# Side-chain swaps in a minibinder against a GNAT family N-acetyltransferase

A helical threonine lay at the heart of the binding site, in a largely polar patch of serines and aspartates. The target was a GNAT family N-acetyltransferase from Actinomycetes, and the binder was a helical miniprotein of 67 residues. Every structure and binding outcome described here was computed rather than measured.

Target sequence: MPSQLSFSSDISTIDVETVHRWLSEESYWARGRTREAHERAMAGSRNYGVFDAGDGRQLGYARAITDGATFAWIADVFVDPESRGRGVGKRIMAGIIEDLEPLELKRVALFTEDAHGLYEQFGFEQLTDPESWMLRWGRGYGPSAV

Starting binder sequence: SEEALKELKQIMTNFNIIYANYQRKLREILKSPGGTIADIVRNYAVYRERVGAQSEKLREFLERELQ

That threonine, target T13, rested against N14, I17 and I18 of the binder's first helix, while the second helix approached target D10, S12 and I14. Each mutant was made from the baseline, the best design at the time, and compared with it. Swap positions always refer to the binder.

(1) The mutant with N to D at position 14 showed greatly reduced predicted binding. Binder N14 had hydrogen-bonded to target S8 and rested against T13, but the mutant could not be placed reliably. Aspartate lacks the amide's hydrogen-bond donor and brings negative charge near target D10, either of which may have hurt.

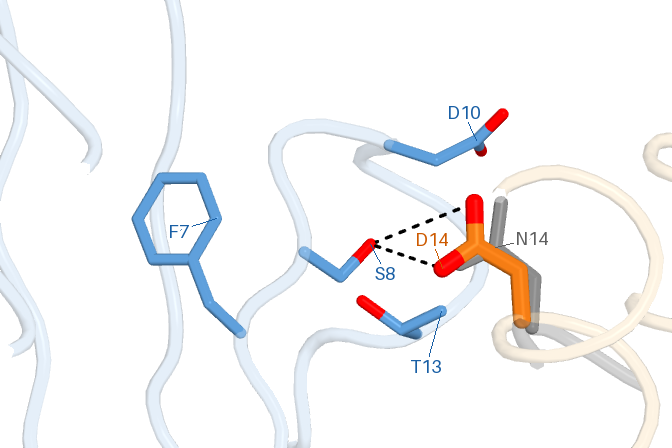
N to D at position 14 near target S8, D10 and T13, with the old side chain gray, the new one orange and target residues blue. Dashes in these pictures mark polar contacts in a single prediction; only those that persist from model to model count as bonds in the text.

(2) For N to M at position 14, R to Y at position 24 and R to N at position 50, the prediction was much worse binding. No dependable complex emerged. Besides the amide facing target S8, the swaps removed arginines that had hydrogen-bonded to the backbone of target D55 and I14, so no single loss could be blamed.

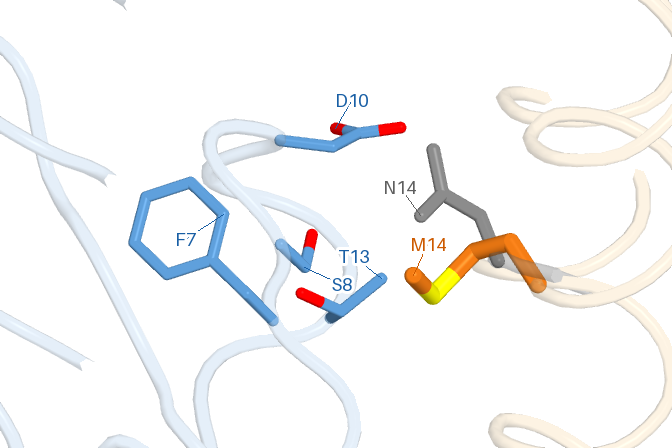
N to M at position 14, beside target F7, S8, D10 and T13.

(3) Swapping I to F at position 17 gave a large loss of predicted affinity. Binder I17 had nestled among target S6, T13 and F51, whereas the mutant found no clear placement. The rigid aromatic ring was probably too bulky for that space.

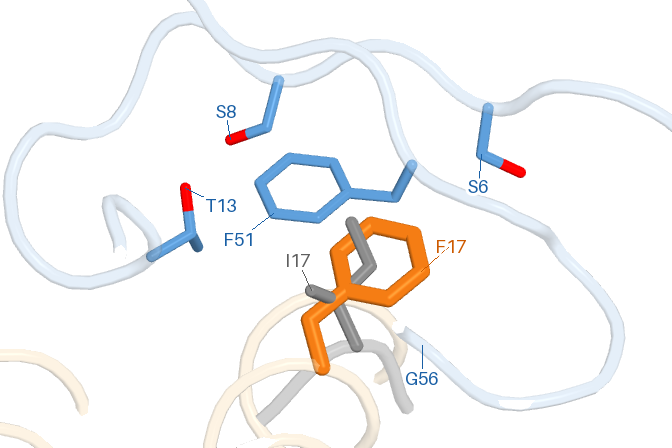
I to F at position 17, among target S6, T13 and F51.

(4) The mutant with I to T at positions 17 and 18 and Q to E at position 54 showed sharply reduced predicted binding. Its orientation was uncertain. Both isoleucines had covered target T13, and binder Q54, on the second helix, had hydrogen-bonded to target D10 and S12. Less nonpolar surface and a new charge facing D10 were both plausible causes.

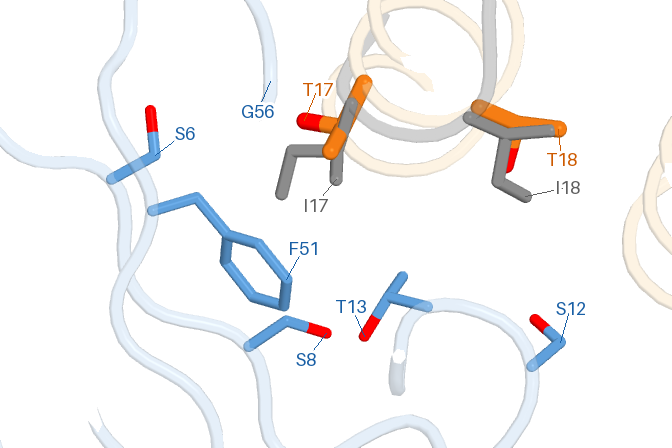
I to T at positions 17 and 18, laid onto the baseline pose near target S6, T13 and F51.

(5) For A to K at position 20, the prediction was essentially no change. Binder A20 had touched target loop residue D55; lysine kept that contact, leaned on target G54 and hydrogen-bonded to its backbone. The cost of ordering a flexible, hydrated side chain may have offset these additions. The swap was not kept.

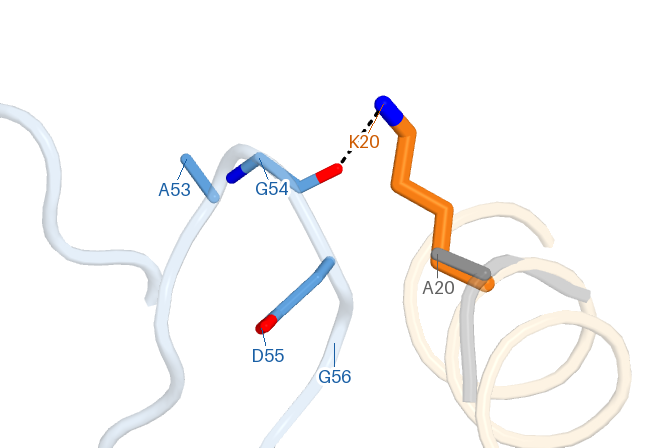
A to K at position 20, beside target A53, G54, D55 and G56.

(6) Combining A to P at position 20, K to R at position 25 and K to E at position 57 brought a steep loss of predicted affinity. Binder K25 and K57 had formed salt bridges with target D15 and D10, respectively, but the mutant had no trustworthy arrangement. Proline may have distorted the first helix, and glutamate may have repelled target D10.

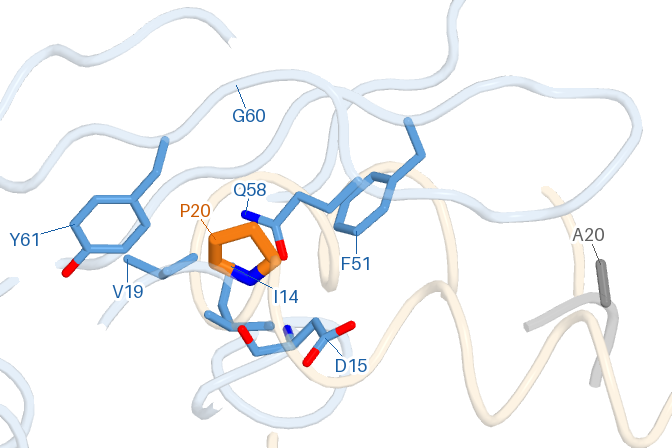
A to P at position 20, overlaid on the baseline pose with target I14, D15 and F51.

(7) The mutant with N to D at position 14, I to P at position 17 and Q to G at position 54 showed far weaker predicted binding. Contacts around target S8, T13 and S12 gave way to an unresolved interface. The aspartate had been damaging alone, and proline and glycine may also have destabilized the helices.

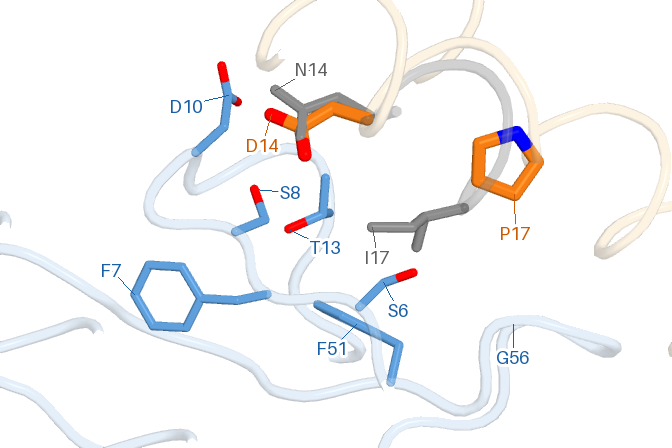
I to P at position 17 and N to D at position 14, laid onto the baseline pose near target S8, T13 and F51.

(8) For N to Y at position 14, much worse binding was predicted. The model no longer settled on a position for the binder. Tyrosine can donate a hydrogen bond, but its ring probably could not fit where the compact amide had met target S8 and T13.

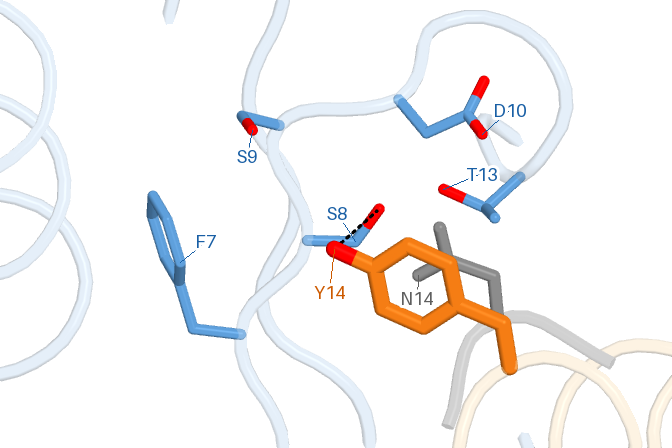
N to Y at position 14, near target S8, S9, D10 and T13.

(9) Swapping K to R at position 6, I to F at position 17 and A to E at position 20 caused a large loss of computed affinity. Without a reliable complex, it was unclear whether arginine could preserve binder K6's salt bridge to target E98. The phenylalanine had already sufficed for such a loss, and glutamate beside target D55 may have added repulsion.

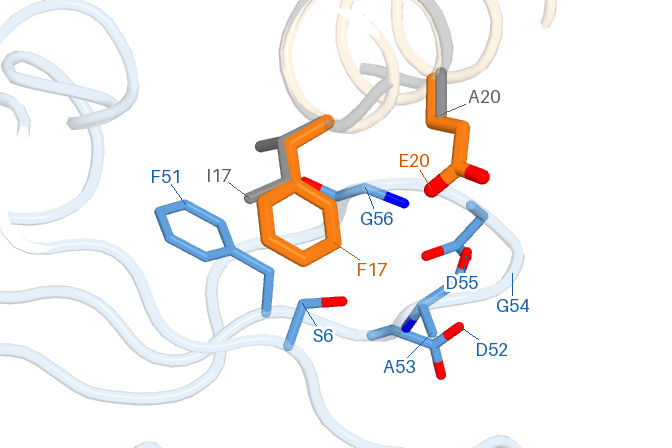
I to F at position 17 and A to E at position 20, overlaid on the baseline pose near target S6, F51 and D55.

(10) The mutant with Q to M at position 10, R to M at position 24 and R to Y at position 50 showed greatly reduced modelled binding. Its placement was doubtful. The original side chains had hydrogen-bonded to the target backbone at F7, D55 and I14, respectively, and together may have held the helices in register.

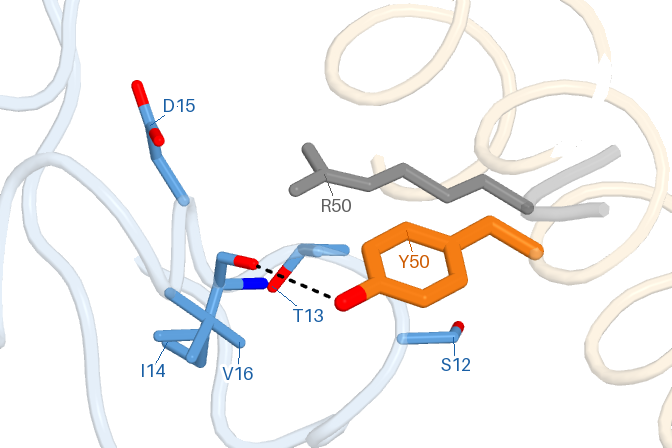
R to Y at position 50, beside target S12, I14 and D15.

(11) For Q to F at position 10, R to M at position 50 and Q to H at position 54, the prediction was far worse binding. No credible interface remained. Phenylalanine and methionine could not be expected to replace the hydrogen bonds to target F7 and I14, while the effect of histidine near target D10 and S12 was not isolated.

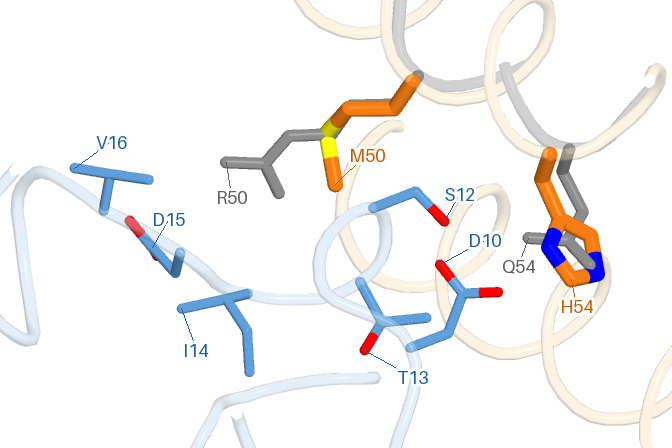
R to M at position 50 and Q to H at position 54, near target D10, S12 and I14.

(12) Swapping R to K at position 24 produced a large loss of predicted affinity. Binder R24 had lain against target D55 and R57 and hydrogen-bonded to the D55 backbone; the lysine mutant could not be positioned with confidence. Since charge was conserved, arginine's reach or flat guanidinium group probably mattered. The starting design remained the baseline.

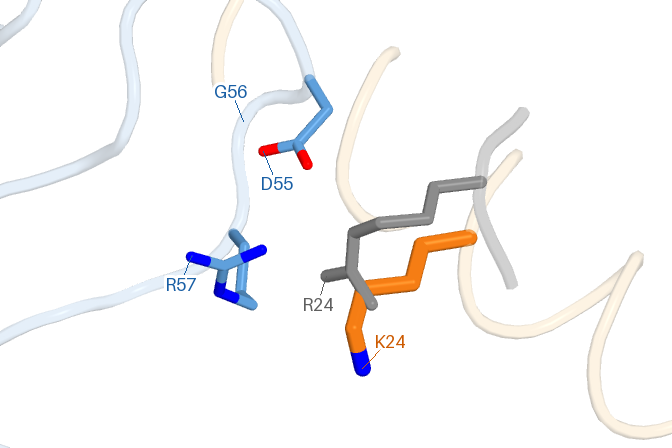
R to K at position 24, beside target D55, G56 and R57.

(13) The mutant with A to L at position 20 showed improved predicted binding. Leucine touched target D55 just as alanine had, so no new partner explained the gain. It may have fitted the loop more snugly without lysine's charge and flexibility. This mutant became the baseline.

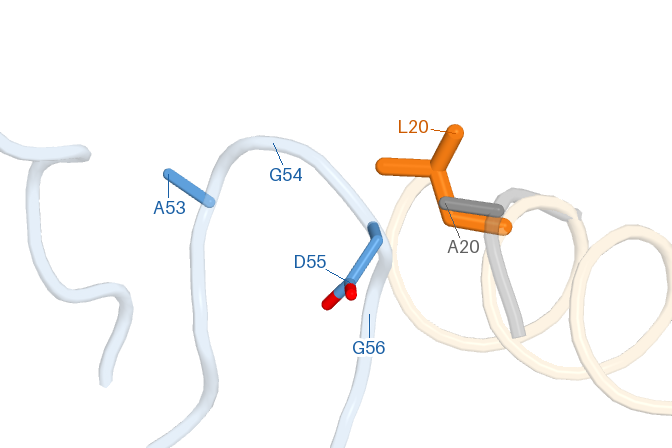
A to L at position 20, beside target A53, G54, D55 and G56.

(14) For V to I at position 41, R to K at position 50 and Q to N at position 54, worse binding was predicted. Position 41 made no lasting target contact with either side chain. Lysine kept the hydrogen bond to the target I14 backbone and also touched S12, but asparagine, perhaps too short, only grazed glutamine's partners, target D10 and S12. Binder R24 also lost its hydrogen bond to target D55. The mutant was set aside.

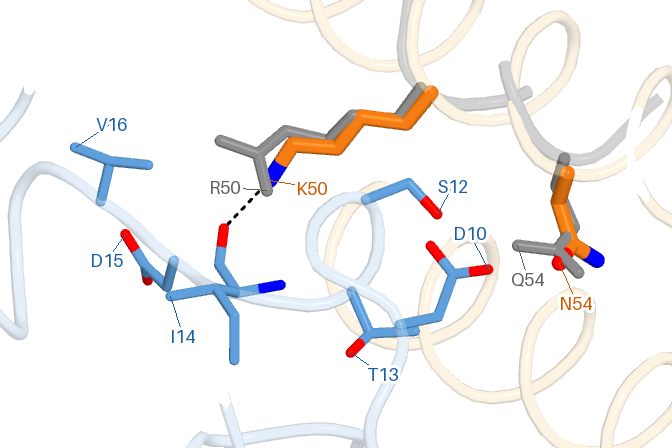
R to K at position 50 and Q to N at position 54, near target D10, S12 and I14.

(15) Combining R to K at position 50, Q to L at position 54 and S to V at position 55 gave a gain in predicted affinity. Lysine again bonded to the target I14 backbone, leucine traded glutamine's hydrogen bonds for packing against target S12, and binder position 55 stayed out of steady contact. Lysine had also appeared in the preceding mutant, making leucine's fit a plausible explanation, though no swap was isolated. All three joined L20 in the baseline.

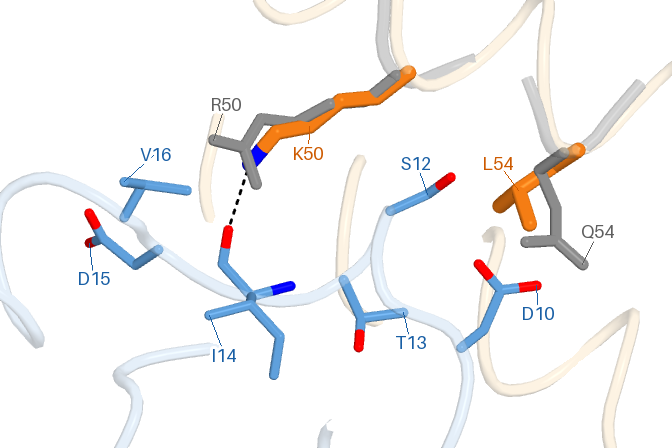
R to K at position 50 and Q to L at position 54, near target D10, S12 and I14.

(16) The mutant with N to D at position 14, made on this new baseline, showed greatly reduced predicted binding. Replacing the amide that met target S8 and T13 again left the complex ill defined. The gains elsewhere apparently could not compensate.

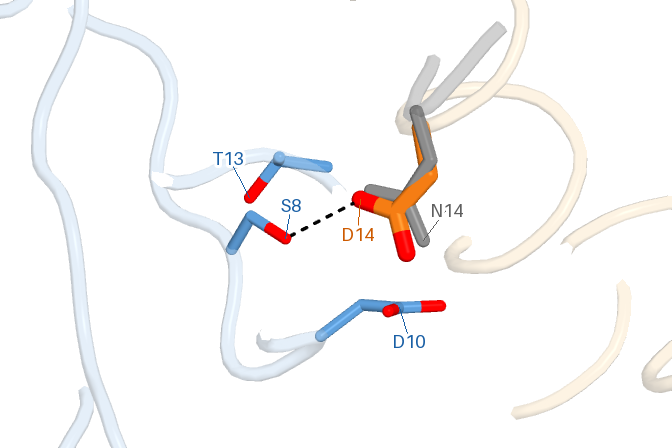
N to D at position 14, beside target S8, D10 and T13.

(17) For E to K at position 2, M to L at position 12 and Y to E at position 44, the prediction was little change. None of these positions consistently touched the target before or after, which probably explained the tolerance. The baseline was retained.

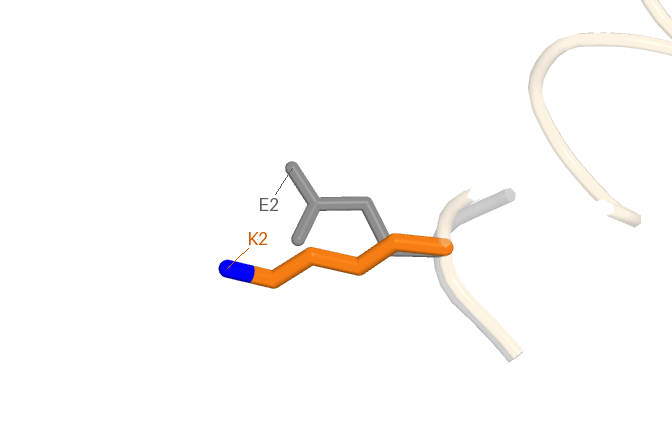
E to K at position 2, with no target residue close enough to be drawn.

(18) Swapping N to D at position 14, I to L at position 37 and Y to E at position 44 led to a large loss of predicted affinity. No convincing complex was found. Binder I37 and Y44 had made no steady target contact, so the aspartate facing target S8, already harmful alone, was the likeliest cause.

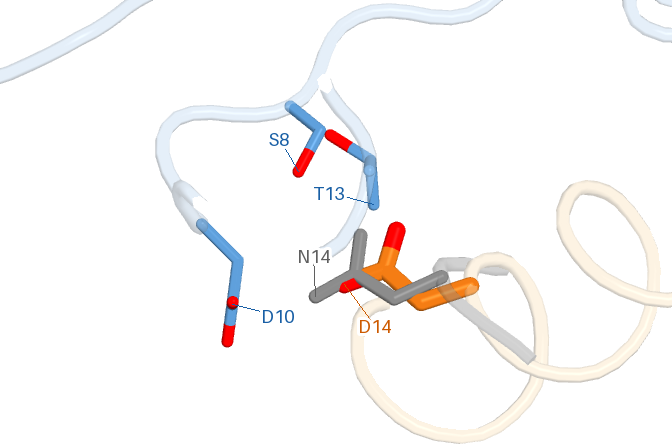
N to D at position 14, laid onto the baseline pose near target S8, D10 and T13.

(19) The mutant with I to V at position 40 showed essentially unchanged predicted binding. Neither side chain at this second-helix position engaged the target steadily, and losing a methyl group seemed to matter little. The swap was not carried forward.

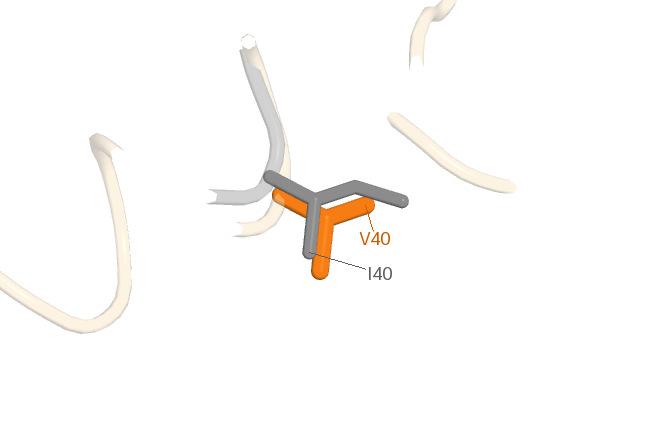
I to V at position 40, with no target residue near enough to be shown.

The best design was mutant 15, carrying A to L at position 20, R to K at position 50, Q to L at position 54 and S to V at position 55. Its predicted binding was far better than that of the starting design, and its interface was modelled with confidence.

Final binder sequence: SEEALKELKQIMTNFNIIYLNYQRKLREILKSPGGTIADIVRNYAVYREKVGALVEKLREFLERELQ

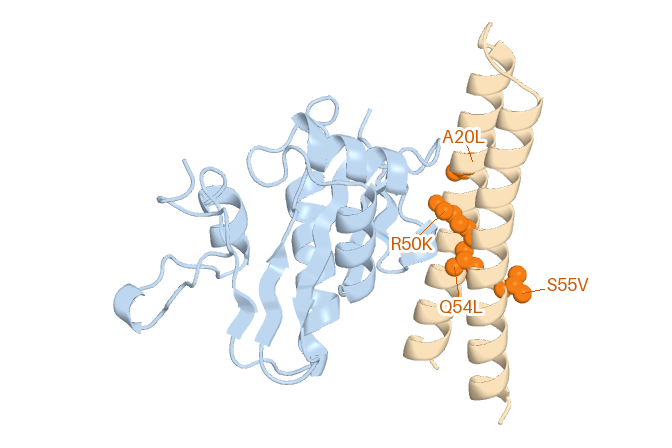
The whole final complex, with the target pale blue, the binder pale orange and the side chains that differ from the start as orange spheres.

Against this target, the predictions favored a first helix with a small neutral amide at position 14 for target S8 and T13, isoleucine at position 17 among target S6, T13 and F51, and arginine at position 24 against target D55 and R57. That arginine lacked its backbone hydrogen bond in the final model, suggesting that its packing mattered more. At position 20, leucine suited the target loop better than alanine or lysine. On the second helix, the favored combination placed lysine at position 50 against the target I14 backbone and leucine at position 54 against target S12, alongside valine at position 55.

The final model also kept binder Q10 bonded to the target F7 backbone, binder I18 against target T13, and binder K6, K25 and K57 paired with target E98, D15 and D10, although none was tested alone. The predictions argued most clearly against aspartate or tyrosine at position 14, phenylalanine at position 17 and lysine at position 24. On the weaker evidence of combined swaps, they also disfavored prolines within the first helix and acidic side chains facing the target's aspartates.